Designing a minibinder against ferredoxin

Our target was ferredoxin, a small iron-sulfur protein that carries electrons. The site was made mostly of loops, with nonpolar side chains lying beside acidic and polar ones.

Target sequence: MPKKSLPKIDNDTCIGCSACISACPVSVLEMDGDKAVLKDAAGCTSCGACVDSCPVSAIAMEDRDA

Starting binder, 88 residues: SAVIIDVAAAIKKVFKAHLDDVEDNKGDLSEDDIDDIADDFADDLNDDLDKVKKKHPDISDEERAMIKRYKKAAKKAFKKKAKKIINS

Predicted complex (target, then binder):
Amino acid sequence: MPKKSLPKIDNDTCIGCSACISACPVSVLEMDGDKAVLKDAAGCTSCGACVDSCPVSAIAMEDRDA
Amino acid sequence: SAVIIDVAAAIKKVFKAHLDDVEDNKGDLSEDDIDDIADDFADDLNDDLDKVKKKHPDISDEERAMIKRYKKAAKKAFKKKAKKIINS
Repeated sequence: MPKKSLPKIDNDTCIGCSACISACPVSVLEMDGDKAVLKDAAGCTSCGACVDSCPVSAIAMEDRDA
Repeated sequence: SAVIIDVAAAIKKVFKAHLDDVEDNKGDLSEDDIDDIADDFADDLNDDLDKVKKKHPDISDEERAMIKRYKKAAKKAFKKKAKKIINS
């Protein structure tokens, strides 16, 4: 399977503000409880908008299987 | 809401500024310094969040509670990031 650059959210750092969900142009992130999660890896365009949106730098792009 | 956008922007500004400071000075810092550094972060964040509250005089009780939660969570996240930098 091809590797893809996907957001990884650090749950211990995430404050639950949902800024990354609002920033995602393809809506592949959602709230699971009070933390953001990637719900649709296949739909992610690897744009990095979510990384830039996070006020506490809880999101980094990581190569992994889509 | 405009309140949440302004709160997130304030956290982002203060968070980056204080972590850049930790990165610049990490050779002189230890884990023993983290509580004092985090208190400085929290004081500056509280000052900026007070400005956000003044900008929004019709802020709801729910939004006030959310600001308190984000403040507490941001301090916890700051301590974790600062500890990682100091130990790197």

All structures and binding effects here came from prediction, with none measured in a laboratory.

At the start, the binder's first helix laid I11, K12 and F15 against target P55 and V56. Its third helix ran along target D10, D12, T13, I15, G16 and C17 and reached S57. Each round made replacements in the best binder so far, the baseline.

1. For the A77V+K80H variant, the interface was predicted to bind about as well as the baseline. Valine kept alanine's contact with target T13, while histidine gave up lysine's salt bridges to target D10 and D12. Binder K81 also let go of target S57, and binder A8 met target P55. Either the lost links mattered little here or the new packing offset them. The baseline stayed.

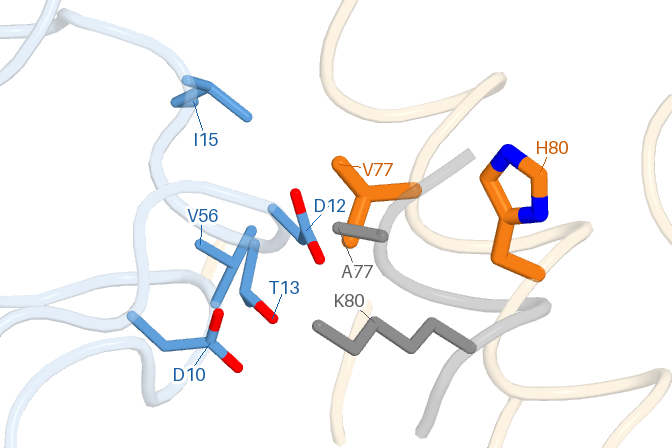
A77V+K80H near target D10, D12 and T13, with old side chains in gray, new ones in orange and target residues in blue. Here and below, any dashes link polar atoms that lie close in one sampled model; the description keeps to bonds found in a majority of the models.

2. Carrying A8F+Y70H+A77E+K81P, the modelled complex appeared far less stable than the baseline. The variant could not be placed reliably, leaving its contacts unknown. Binder Y70 had hydrogen-bonded to the backbone of target G16, and binder K81 to that of S57. Proline may have distorted the third helix, or glutamate been repelled by nearby target aspartates, but no replacement could be singled out.

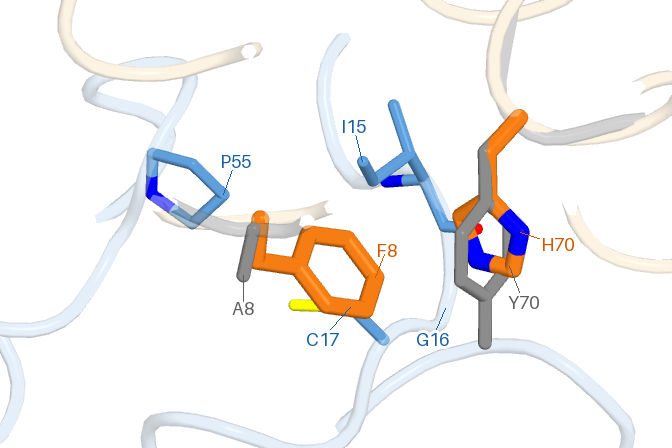
Y70H and A8F, laid onto the earlier design's pose, near target I15, G16, C17 and P55.

3. A8P+F15L weakened predicted binding. Both sat in the first helix, where A8 had grazed target P55 and F15 had rested on target V56. With no dependable placement, we could only infer that proline strained the helix or that the smaller leucine covered the valine less well.

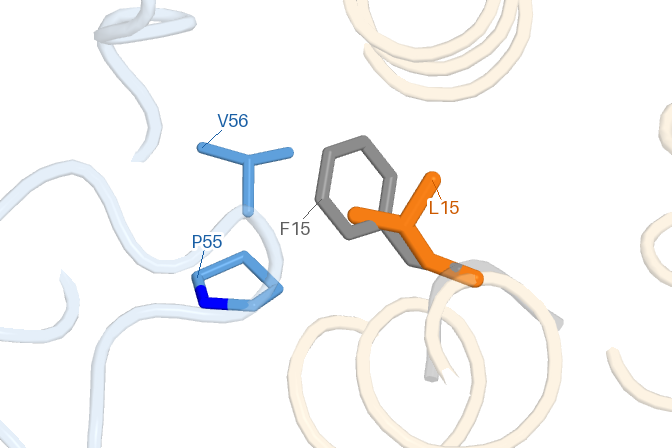
F15L near target P55 and V56.

4. For the I11M+K81E variant, the interface was expected to bind worse. Its position on the target was uncertain. The isoleucine against target P55 had become a more flexible methionine, and the lysine at target S57 had reversed its charge, plausibly a poor match for an acidic protein.

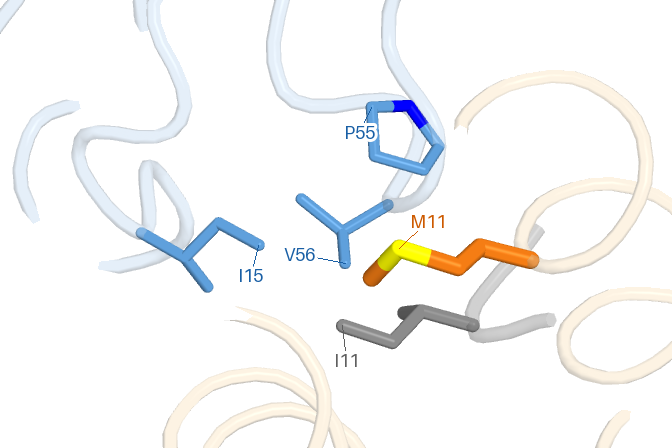
I11M near target I15, P55 and V56.

5. Carrying I11V+Y70H, the complex appeared less stable than the baseline in the prediction, again without a trustworthy arrangement. Valine offered target P55 less nonpolar surface, and histidine offered a smaller, more polar ring to target G16 and C17. Either might have loosened the fit.

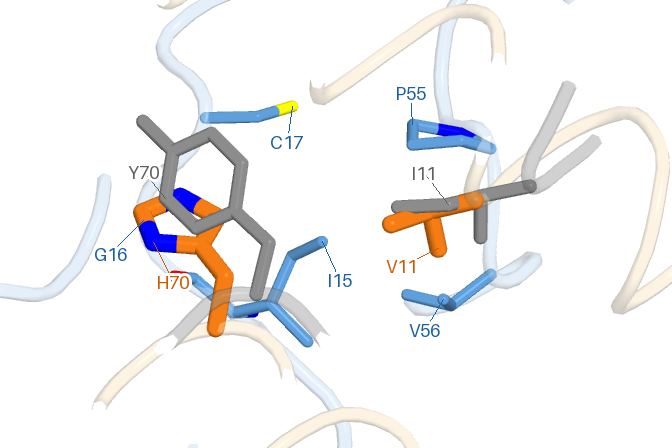
Y70H and I11V near target I15, G16, C17, P55 and V56.

6. A74I+K80R weakened computed binding. Binder A74 had only brushed target I15, so a branched side chain may have crowded that spot. Arginine preserved the positive charge that had faced target D10 and D12, but the variant's placement was too uncertain to show whether the salt bridges survived.

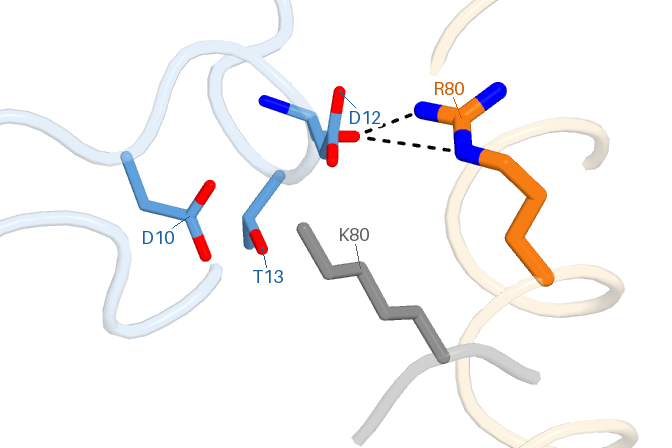
K80R near target D10, D12 and T13.

7. For the A2M+Y70L variant, the interface was predicted to bind better, and it became the baseline. Leucine surrendered tyrosine's hydrogen bond to target G16 and nestled against target I15 and C17, while binder I11 also reached I15. Position 2 stayed clear of the target. Leucine was therefore the likelier cause, suggesting that this patch valued nonpolar fit above a hydrogen bond.

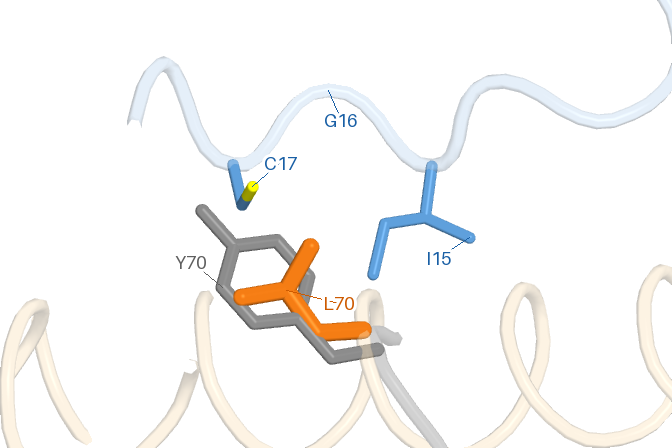
Y70L near target I15, G16 and C17.

8. Carrying R69N, the modelled complex appeared about as stable as the baseline, which we kept. This third-helix arginine had only skimmed target I15, G16 and D34, and the shorter asparagine fell out of reach. Such glancing contacts apparently contributed little.

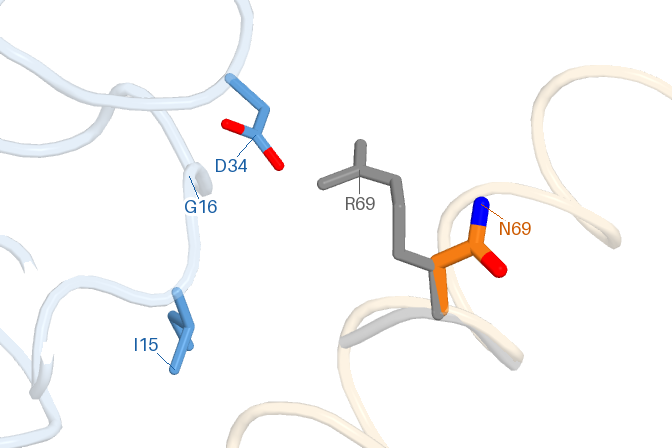
R69N near target I15, G16 and D34.

9. I4V+I11V+A74L+A77D sharply weakened predicted binding and left no credible placement. The valines trimmed side chains that had lain against target C17, I15 and P55. Leucine added bulk beside target I15, and aspartate put a negative charge by target T13, as glutamate had in round 2. Any of these could have contributed.

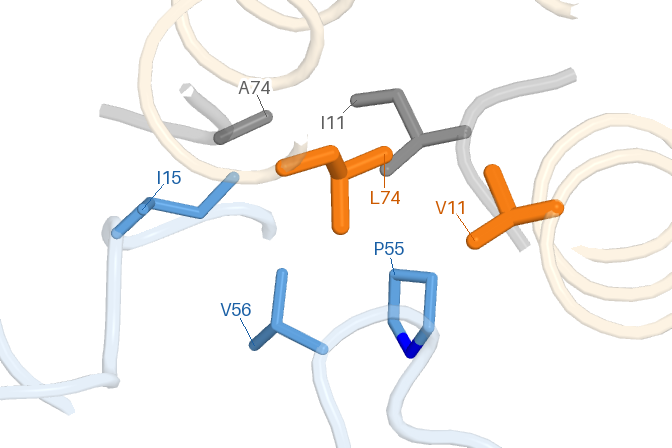
I11V and A74L near target I15, P55 and V56.

10. For the I59L+A73R variant, the interface was expected to bind better, so both replacements were carried forward. Alanine had simply rested on target I15. Arginine kept that contact, hydrogen-bonded to the I15 backbone and formed a salt bridge with target D34, its long stem and charged tip suiting a nonpolar residue beside an acid. Position 59 lay in a loop away from the target, so arginine probably drove the gain.

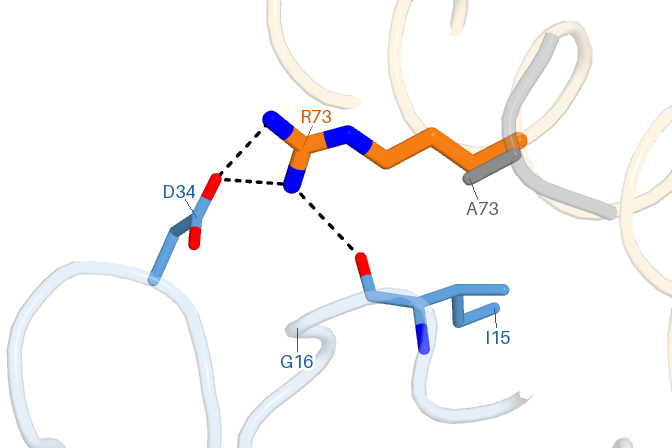
A73R near target I15, G16 and D34.

11. Carrying I5L, the predicted complex appeared more stable, giving us a new baseline. Isoleucine had made no lasting contact, whereas leucine, branching farther from the backbone, just reached target S22. Elsewhere, binder K80 gained a hydrogen bond to target T13 and lay less closely against D12. The gain belonged to this lone replacement, perhaps through a small reseating of the binder.

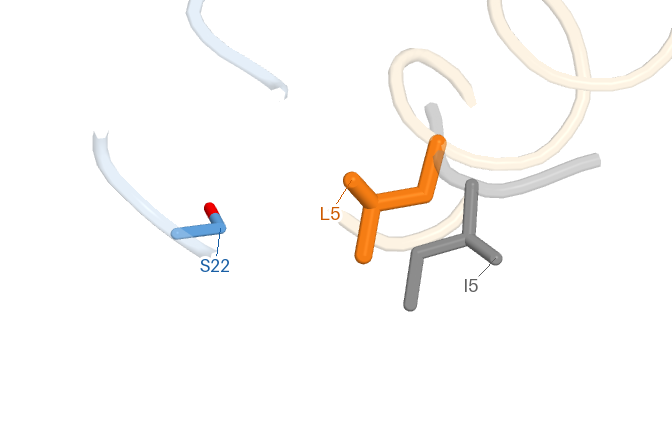
I5L near target S22.

12. K80Y+K81L greatly weakened modelled binding. Tyrosine lost the salt bridges to target D10 and D12 and the hydrogen bond to T13. Leucine abandoned target S57 for T13, and binder A77 came off target V56. Uncharged bulk seemed ill suited to this polar edge, although round 1 had shown that losing the salt bridges need not be costly.

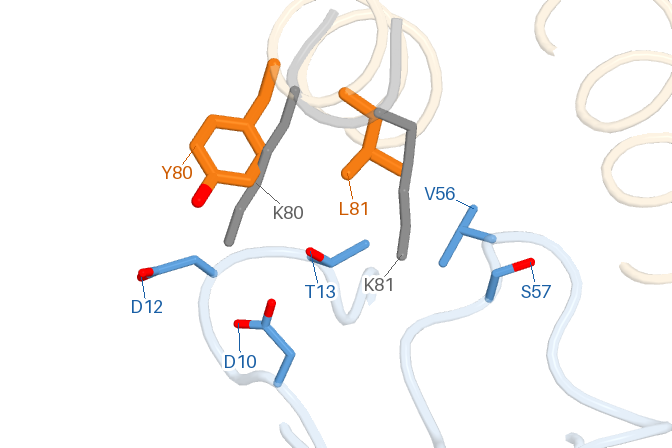
K80Y+K81L near target D10, D12, T13, V56 and S57.

13. For the K16D+H56Y+D58N+K72R variant, the interface was predicted to bind better, and all four replacements entered the baseline. None of these positions, in the binder's helices or loop, engaged the target before or after. Binder L5 settled more firmly against target S22, but the contacts did not explain how the replacements helped.

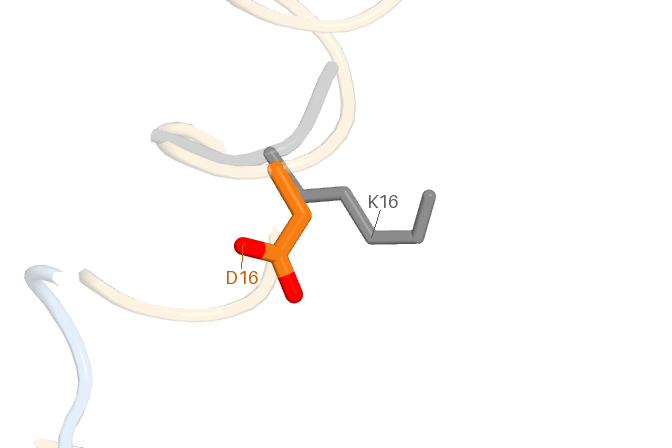
K16D, with no target residue close enough to be drawn.

14. Carrying D28K, the computed complex appeared about as stable as the baseline, which stood. Neither aspartate nor lysine met the target from this part of the first helix, so the charge reversal was presumably too remote to matter.

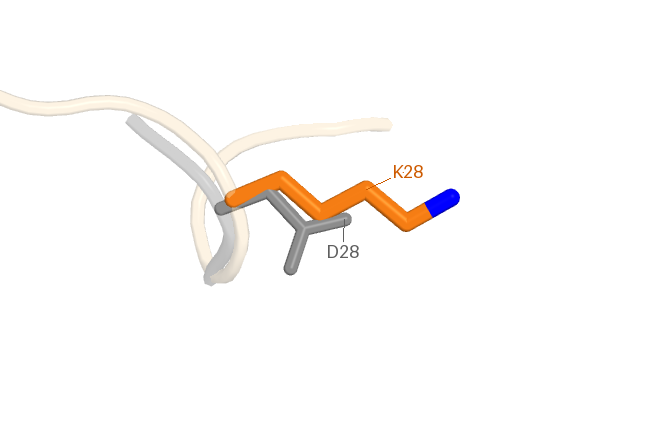
D28K, with no target residue close enough to be drawn.

15. L5I+L59I+R64K+R73A severely weakened predicted binding. Isoleucine lost leucine's hold on target A19 and S22. Alanine still touched target I15 but lacked the backbone hydrogen bond and the salt bridge to target D34. Binder A8 also left target C17, while positions 59 and 64 remained outside the interface. Undoing the earlier gains at positions 5 and 73 was the likeliest explanation.

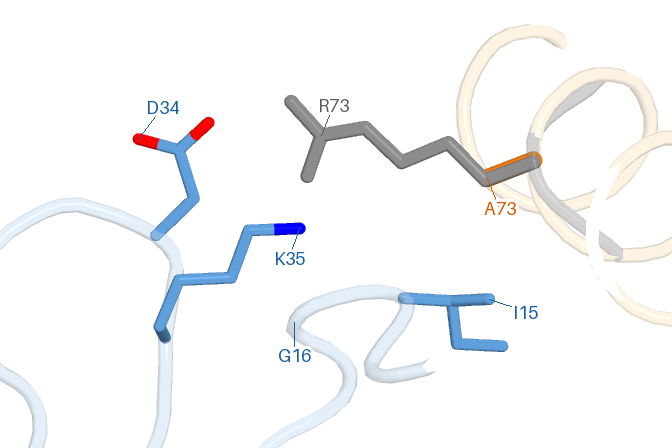
R73A near target I15, G16, D34 and K35.

16. For the F15V+R69Y+R73Y+K81T variant, the interface was expected to bind far worse. Valine scarcely reached target V56, and threonine lost target S57. Binder Y73 kept contact with target I15 but lacked arginine's polar links. Neither a new hydrogen bond from binder Y69 to target D34 nor the removal of a positive charge near target K35 made up the difference.

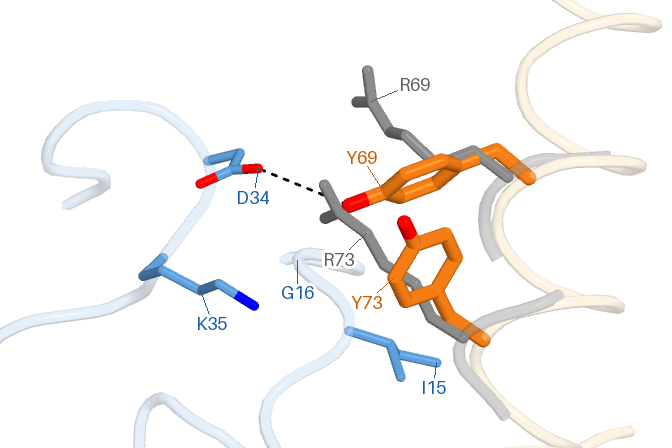
R73Y and R69Y near target I15, G16, D34 and K35.

The best design was the baseline from round 13, predicted to bind far better than the start, with a confidently modelled interface. It carried A2M+I5L+K16D+H56Y+D58N+I59L+Y70L+K72R+A73R.

Final binder: SMVILDVAAAIKKVFDAHLDDVEDNKGDLSEDDIDDIADDFADDLNDDLDKVKKKYPNLSDEERAMIKRLKRRAKKAFKKKAKKIINS

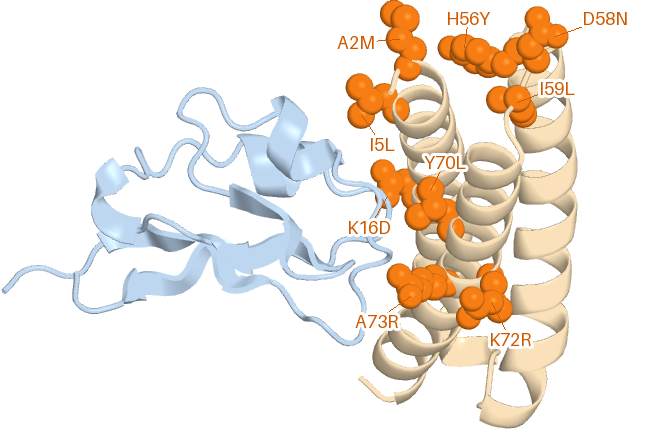
The whole final complex, with the target in pale blue, the binder in pale orange and side chains that differ from the start as orange spheres.

So what did this target want? The predictions favored nonpolar cover across the site: binder I4, A8 and L70 around target I15 and C17, binder L5 against target A19 and S22, and binder I11, F15 and the stem of K12 over target P55 and V56. Around that cover they favored long, positively charged side chains, with binder R73 linking target I15 and D34, K80 facing target D10 and T13, and K81 reaching the backbone of target S57.

They disfavored variants with helix prolines, acids at binder positions 77 or 81, added bulk at 74, histidine at 70, smaller side chains at 11 or 15, or the loss of R73. Those warnings came from combined replacements, so each remained an inference, and only leucine at position 5 showed a predicted benefit on its own.